# Side-chain swaps in a minibinder against UPF0122 protein GXY84_09410

Target, from a Clostridiales bacterium: MGKNRLNKKVGYGMLAAFYAPLLTDRQQALLELYCDEDLSLSEIAGQLSISRQAVSDNLNRAYERLDELESHLQLFQSFIRTREQVQACRDLLRRVKASPDTQQYLEQALATLGEGEVGEGGKDGI

Starting minibinder, 64 residues: EPRYRISRETLEYFAEYAPSRVVRRYARRALEAIESGEYDHVEFHDPEGEGWMMELVPRRARAA

Predicted complex (target, then binder):
């Protein structure tokens, strides 16, 4: 089982979702066929009328570009980190014993941390 | 090397909304694997610079 190959394909498929507008048209098309539609390298080669080795080389270049973008911008890492921080904050707030005068602010804070991000994560275009 | 835990909520988001069919399928299988009890969670990391990967983390002894 090519576990590292699948794990890597999923990882870069997620990065591609964040960075698609910053990629070349060729890189976007390649990642769509490979990561979104799950075509094999040979199938992609047939569709693009290039060799399988050219597909592989172009895919590796697309991965390198995604590495470069993520290293500088950290959009995916920041997305994940923020979700973890929100969850940790919710967990702490649930353990707060507030006075009657302040209970409403605690409840509003918890609602705010949960409001609007289910299924959205702050990255609507993804 | 930093590791980023992918919460169950985020996997559910990916299973439904990720544009990649591969990612959606992986997220669904990962949720099933976690529910079965064999795996604890998914991490996003770049082990030894080999490239960014999603990896299911096996559950540490269930008695814990």
């Amino acid at each position: 089982m090519g576990k590292n190959r699948l794990n890597k394909k999923v990882g870069y498929g997620m990065l591609a979702a964040f960075y698609a507008p910053l990629l070349t048209d060729r890189q976007q098309a390649l990642l769509e066929l490979y990561c979104d539609e799950d075509l094999s390298l040979s199938e992609i080669a047939g569709q693009l009328s290039i060799s399988r080795q050219a597909v592989s080389d172009n895919l590796n270049r697309a991965y390198e570009r995604l590495d470069e973008l993520e290293s500088h911008l950290q959009l995916f890492q920041s997305f994940i980190r923020t979700r973890e921080q929100v969850q940790a904050c919710r967990d702490l707030l649930r353990r707060v014993k507030a006075s009657p005068d302040t209970q409403q602010y605690l409840e509003q804070a918890l609602a705010t941390l949960g409001e609007g991000e289910v299924g959205e994560g702050g990255k609507d275009g993804i | 090397e930093p590791r980023y835990r992918i919460s169950r909520e985020t996997l559910e988001y990916f299973a439904e909304y990720a544009p990649s069919r591969v990612v959606r399928r992986y997220a669904r299988r990962a949720l099933e694997a976690i529910e079965s009890g064999e795996y604890d969670h998914v991490e996003f990391h770049d082990p030894e610079g080999e490239g960014w990967m999603m990896e299911l983390v096996p559950r540490r002894a269930r008695a814990a």

The site was largely helical, with a nonpolar patch (target V10, M14, L15, F76, F79 and I80) bordered by polar residues such as D36, Q77 and R83. The binder met it with two helices, two strands and several loops, with strand 2 hydrogen-bonded to the backbone of target N7.

All structures and outcomes here come from computation, not from measurement. Each trial made swaps in the parent, the best design up to that point.

## Trial 1: Y4L

Binder Y4, in a loop, lay against target Q77 and I80 and hydrogen-bonded to Q77. Versus the parent, the Y4L variant was predicted to be the stronger binder, and it became the new parent. Leucine gave up the hydrogen bond but kept both packing partners and added target R81, suggesting that nonpolar fit mattered more here than the hydroxyl.

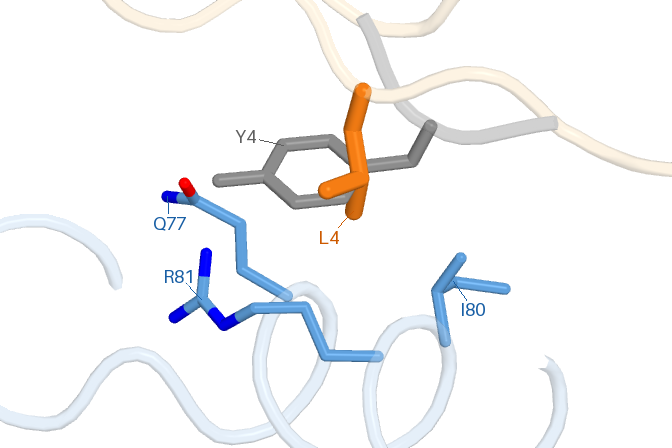
Y4L beside target Q77, I80 and R81, with the old side chain gray, the new one orange and target residues blue. The close-ups each come from a single predicted structure, whose polar contacts are dashed; only those that persist from model to model count as bonds in the text.

## Trial 2: V22A

Binder V22, in helix 2, rested on target K9, C35 and D38 and made a backbone hydrogen bond with C35. With V22A, modelled association was disfavored relative to the parent. Alanine only grazed target V10, C35 and D38, and the backbone bond disappeared. In this background, nothing apparently made up for the lost packing.

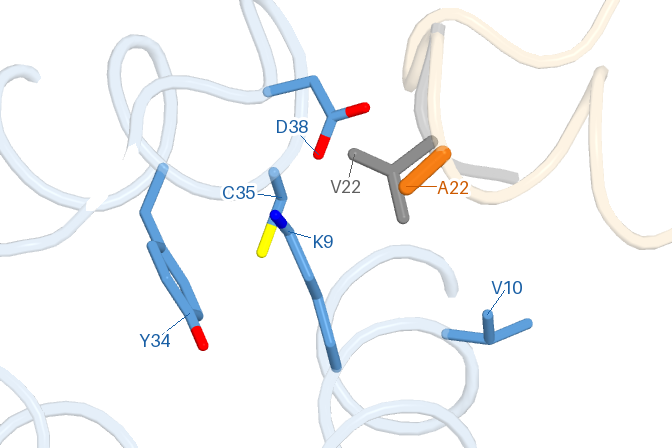
V22A with target K9, V10, C35 and D38.

## Trial 3: L4R/Y13N/L56E

Binder L4 touched target Q77, I80 and R81, Y13 covered target F79 and R83, and L56 touched target M1 and paired with the backbone of target R5. Predicted binding after these swaps was reduced. E56 gained a salt bridge to target K3 but lost the pairing, N13 no longer reached F79, and R4 sat near the like-charged R81. Any of these could have contributed.

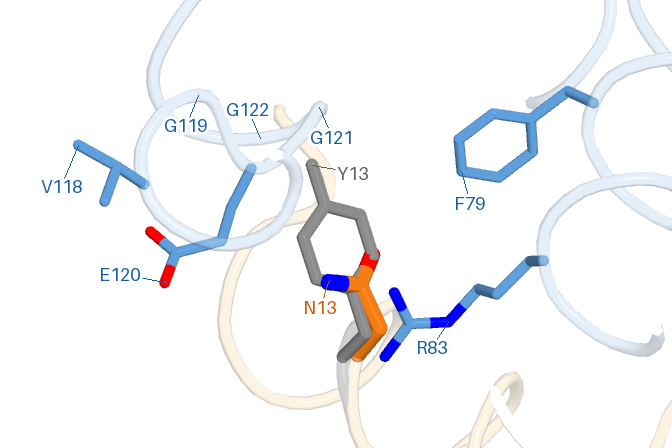
Y13N with target F79 and R83.

## Trial 4: R25M/E55K/P58E

Binder R25 brushed target D38, while E55 and P58 in strand 2 lay on target L6 and R5, respectively. The variant was computed to bind more weakly than the parent. M25 and E58 made no steady contact, K55 hardly reached target N7, and binder L56 lost its backbone pairing. A loosened strand may explain the decline.

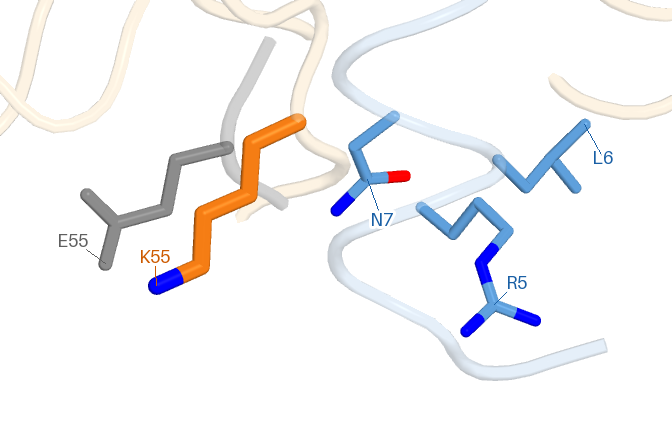
E55K with target R5, L6 and N7.

## Trial 5: T10N/A33W/E55M

Binder T10, in helix 1, hydrogen-bonded to target R83 and E84, E55 lay on target L6, and A33 had no steady contact. The prediction favored the parent's association over this variant's. N10 kept both polar partners and added target I80, M55 stayed on L6, and W33 remained off the interface. The contacts did not explain the loss.

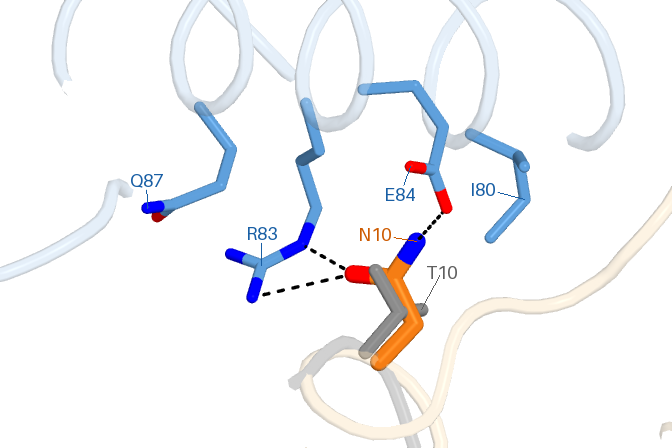
T10N with target I80, R83 and E84.

## Trial 6: T10Y

Binder T10, hydrogen-bonded to target R83 and E84, was swapped alone. Predicted binding fell sharply. Tyrosine packed against target F79, I80 and R83 but made neither hydrogen bond. This charged spot seemed to suit a short polar side chain better than a ring.

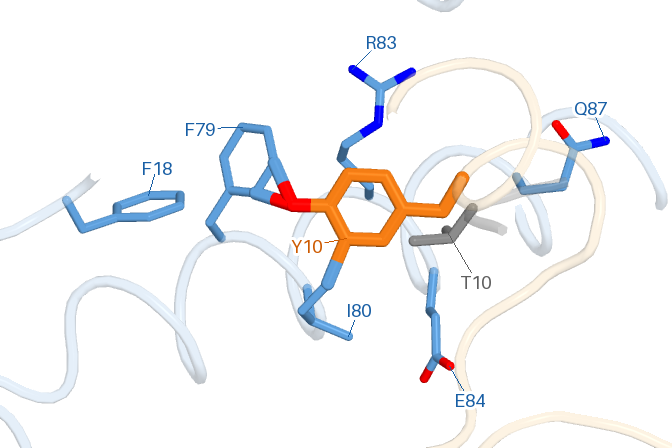
T10Y with target F79, I80, R83 and E84.

## Trial 7: L4A/Y13R/F14L

Binder L4 touched target Q77, I80 and R81, Y13 covered target F79 and R83, and F14 nestled among target M14, F76, F79 and I80. Versus the parent, the variant was predicted to be a far weaker binder. A4 kept only I80, L14 kept only M14, and R13 put a positive charge beside R83. Lost packing and repulsion probably combined.

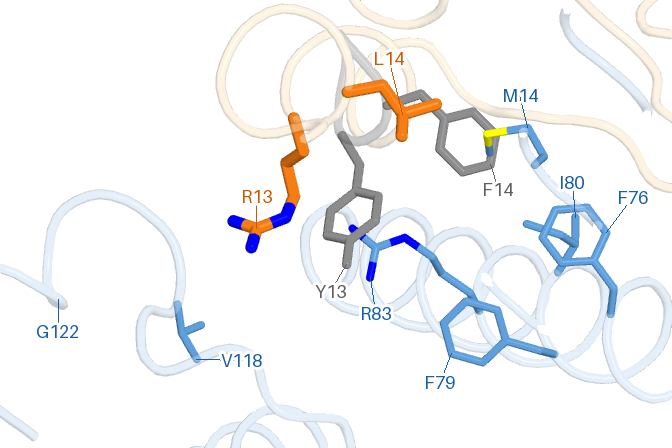
Y13R and F14L with target M14, F76, F79, I80 and R83.

## Trial 8: R5K/Y17F/V22E/Y39R

Binder R5 grazed target I80 and E84, and Y17 touched target V118 and G119. Binder V22 rested on target K9, C35 and D38, and Y39 on target R5. Modelled association was disfavored relative to the parent. K5 changed little and F17 lost steady contact. E22 sat near target D38 and R39 near target R5, so like-charge repulsion was a plausible cause.

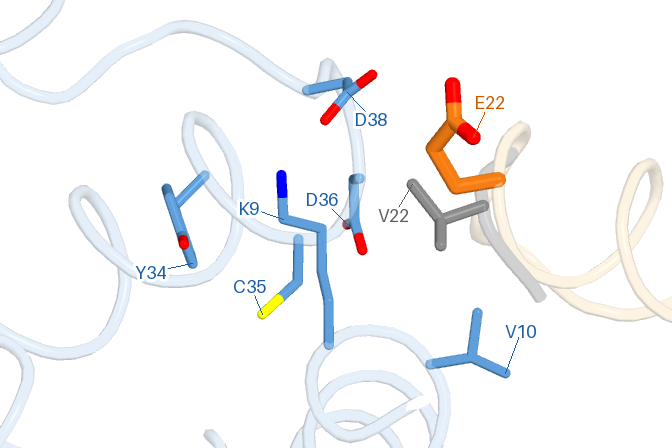
V22E with target K9, C35, D36 and D38.

## Trial 9: E16S

Binder E16, in helix 1, only brushed target V118. Predicted binding after E16S was about unchanged, and the parent was retained. Serine made no steady contact, consistent with the glutamate having contributed little.

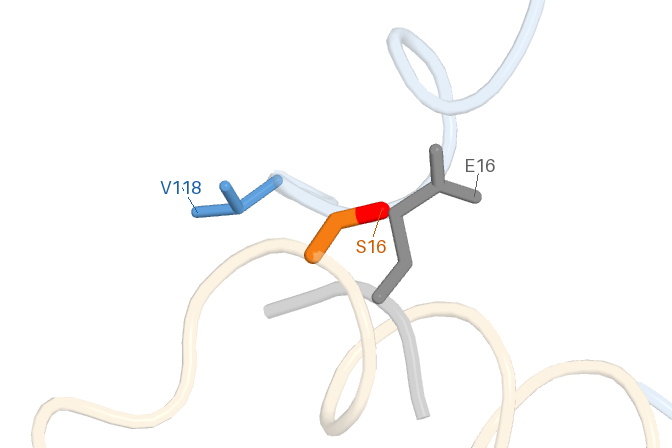
E16S with target V118.

## Trial 10: E16P/P19L/G51A

Binder E16 grazed target V118, loop residue P19 sat on target A17, and G51 lightly touched target K8 and Y12. The variant was computed to bind far more weakly than the parent. A51 packed on K8 and Y12, but binder E50 lost its backbone hydrogen bond to K8. L19 left A17, and P16 made no steady contact. Adding a helix proline while removing a loop proline and glycine may have disturbed the backbone.

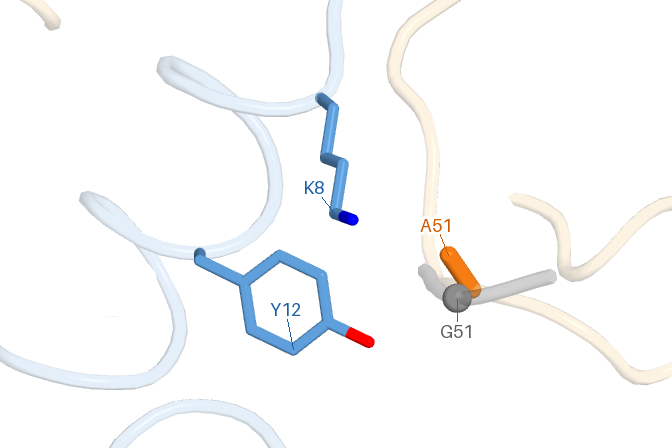
G51A with target K8 and Y12.

## Trial 11: E9R/A18I/Y26V

Binder E9 touched target Q87 near the like-charged D91, A18 had no steady contact, and Y26 spanned target M1, N7 and V10. Association was strongly disfavored in the prediction. R9 met another like charge, target R90. I18 reached target M14 and A17, while V26 touched target L6 and V10. Binder F44, W52 and M53 all lost packing, suggesting a wider shift in fit.

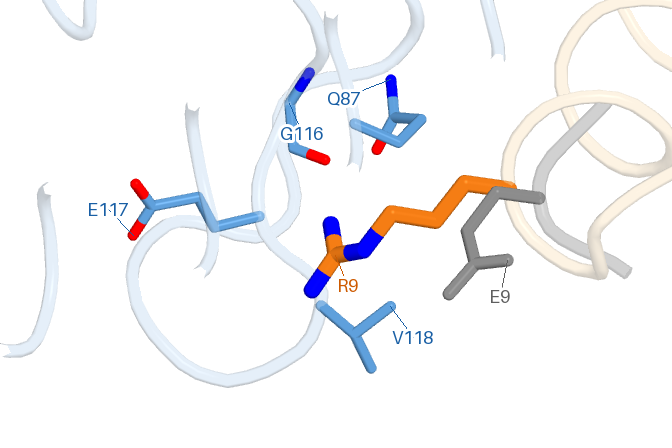
E9R with target Q87.

## Trial 12: Y13E/F14I/M54W

Binder Y13 covered target F79 and R83, F14 sat among target M14, F76, F79 and I80, and M54 lay on target V10 and M14. Predicted binding was greatly reduced. W54 retained methionine's contacts and E13 formed a salt bridge with R83, but I14 kept only M14. As in trial 7, removing both rings uncovered F79, a likely cost.

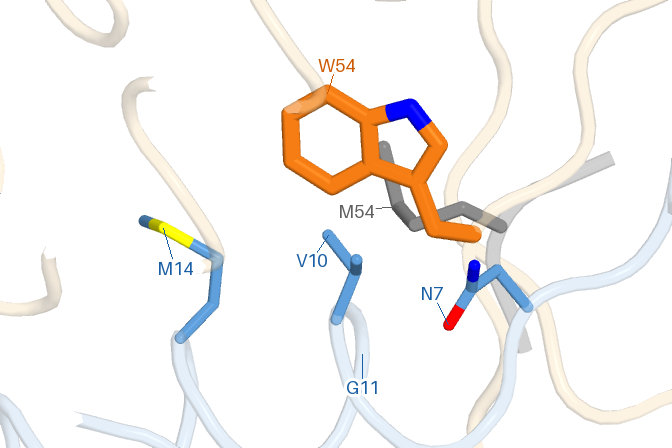
M54W with target N7, V10, G11 and M14.

## Trial 13: V22A/V23M/M54F

Binder V22 rested on target K9, C35 and D38, V23 on target G13 and M14, and M54 on target V10 and M14. Versus the parent, this variant was predicted to be the stronger binder, and all three swaps were carried forward.

F54 kept the backbone bond to target N7 and extended its packing to target G11 and F76. M23 lay across target V10 and M14, while the A22 backbone and binder S20 hydrogen-bonded to target D36. Since V22A alone had fared worse, the gain presumably depended on one or both larger side chains filling the nonpolar patch.

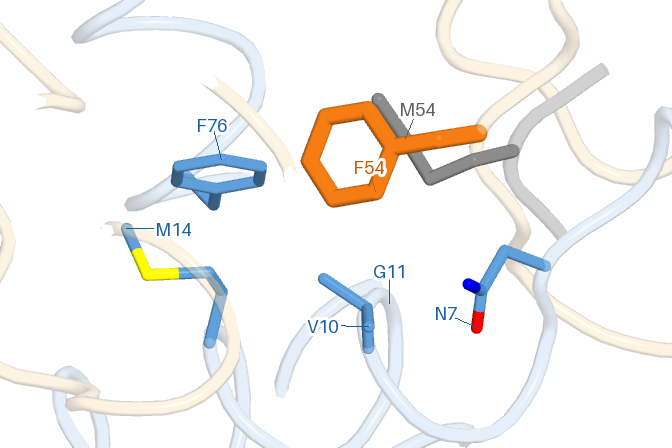
M54F with target N7, V10, G11, M14 and F76.

## Trial 14: T10N/Y13W/F14Y/R60E

Binder T10 hydrogen-bonded to target R83 and E84, Y13 covered target F79 and R83, and F14 touched target M14, F76 and F79. Binder R60 had no steady contact. Modelled association was favored over the parent's, and this variant replaced it.

N10 kept both polar partners and added a bond to the R83 backbone. W13 stayed on F79 and R83, Y14 held M14 and F79, and E60 remained off the interface. Richer hydrogen bonding with both positions still aromatic may have helped, but no swap was isolated, and T10N had also been part of the weaker trial 5.

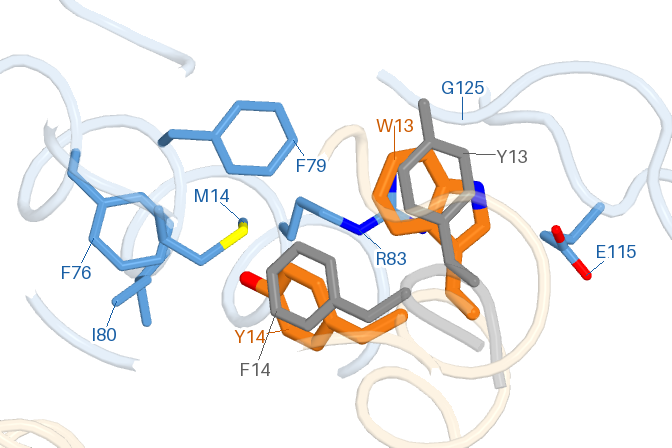
Y13W and F14Y with target M14, F76, F79 and R83.

## Trial 15: Y17F/M23L/R25K

Binder Y17 had no steady contact, M23 lay on target V10 and M14, and R25 hydrogen-bonded to the backbone of target D36. Predicted binding dropped steeply. F17 stayed off the interface and L23 kept methionine's partners, but K25 lost the bond. Binder Y14 and A18 also left target M14, and A22 stopped packing on D36, so the helices may have shifted.

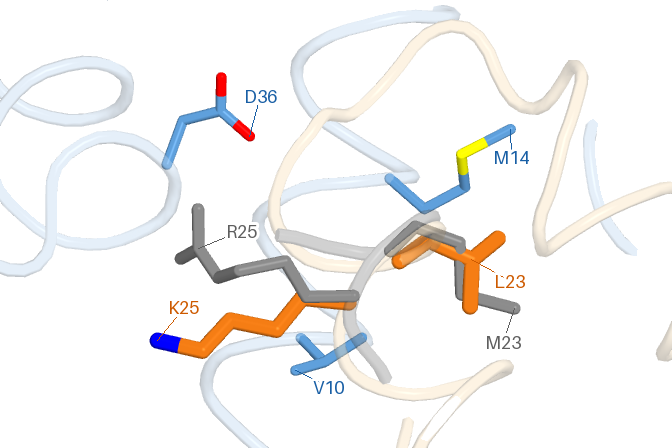
M23L and R25K with target V10, M14 and D36.

## Trial 16: A18W

Binder A18, in the loop between the helices, touched target M14. The A18W variant was computed to bind more weakly than the parent. Tryptophan reached target M14, F18 and F79, but binder W13 lost F79, and binder Y14 and P19 lost M14. The large ring apparently displaced its neighbors.

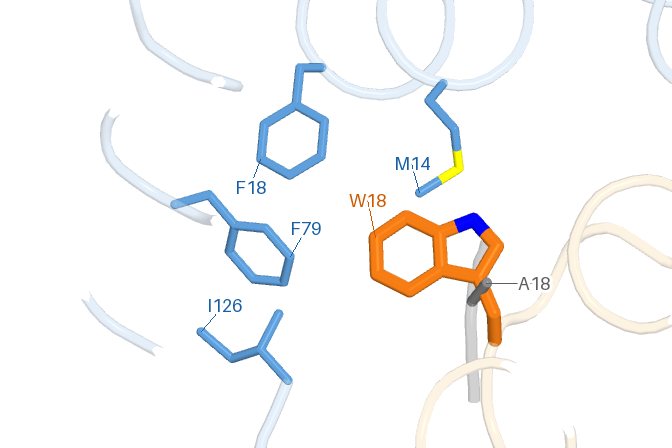
A18W with target M14, F18 and F79.

## Trial 17: P58W

Binder P58 lay on target R5. With P58W, predicted association was on par with the parent, which was kept. W58 packed on target G2 and K3, and its backbone hydrogen-bonded to target N4. Contacts with this possibly flexible end of the target seemed to add little.

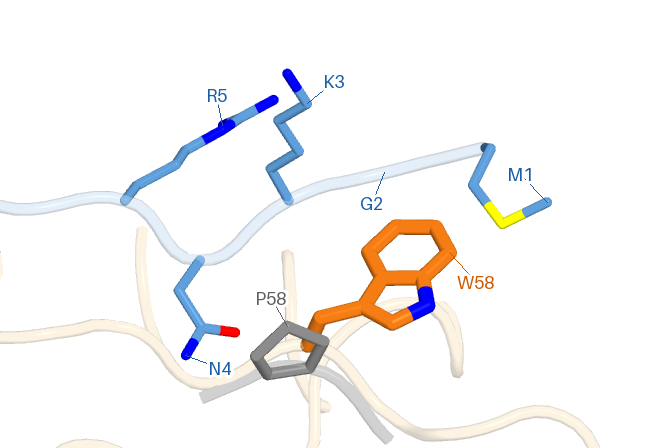
P58W with target G2, K3, N4 and R5.

## Trial 18: N10M/Y14F/F54V

Binder N10 hydrogen-bonded to target R83 and E84, Y14 touched target M14 and F79, and F54 covered target V10, G11, M14 and F76. Predicted binding was much reduced. M10 made no hydrogen bonds, and V54 no longer reached G11 or F76. F14 touched target F76, F79 and I80. Phenylalanine had served there in earlier parents, making the other two swaps likelier causes.

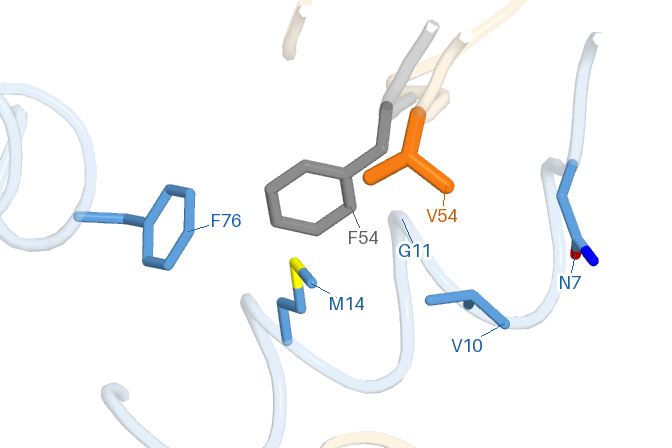
F54V with target N7, V10, G11, M14 and F76.

## Trial 19: N10Y

Binder N10 bonded to target E84 and R83, including the R83 backbone. Versus the parent, the N10Y variant was predicted to be a far weaker binder. Tyrosine lay on target R83 and Q87 without those hydrogen bonds, echoing trial 6 and again suggesting a need for a compact polar residue.

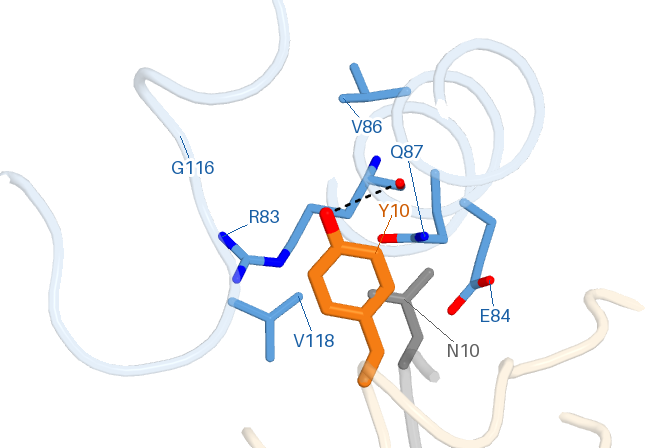
N10Y with target R83, E84 and Q87.

## Resulting design

The best design came from trial 14 and carried Y4L/T10N/Y13W/F14Y/V22A/V23M/M54F/R60E. It was predicted to bind far better than the starting design, with a confidently modelled interface.

Final sequence: EPRLRISRENLEWYAEYAPSRAMRRYARRALEAIESGEYDHVEFHDPEGEGWMFELVPREARAA

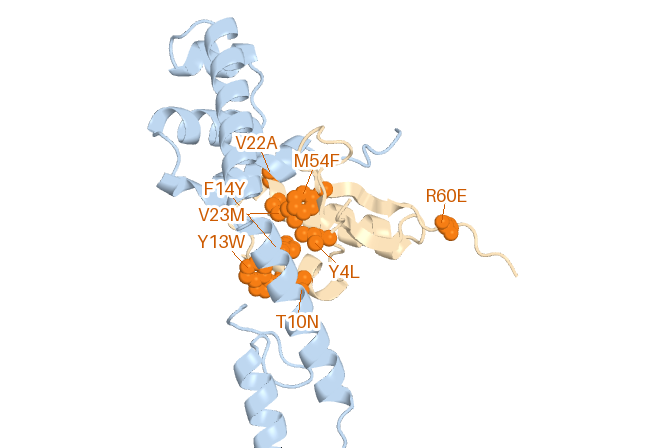
The final complex, with the target pale blue, the binder pale orange and side chains that differ from the start as orange spheres.

## What the predictions favored

The clearest preference was for a short hydrogen-bonding side chain, asparagine or threonine, at binder position 10, facing target R83 and E84. Leucine was preferred to tyrosine at position 4, against target Q77, I80 and R81.

Grouped swaps gave less certain support for aromatic rings at binder positions 13 and 14 over target F79. They also supported M23 and F54 on target V10 and M14, with alanine at 22 favored only in their company. The best design held target D36 through binder S20, R21, A22 and R25, laid W52 on target Y12 and L15, and paired strand 2 with the backbone of target R5 and N7.

The predictions argued against tyrosine at binder position 10 and tryptophan at 18. Variants that removed the rings at 13 and 14, or placed like charges beside target R5, D38, R81 or R83, also fared worse. Extra contacts brought no predicted gain when they displaced existing packing or replaced the hydrogen bonds to target R83 and E84.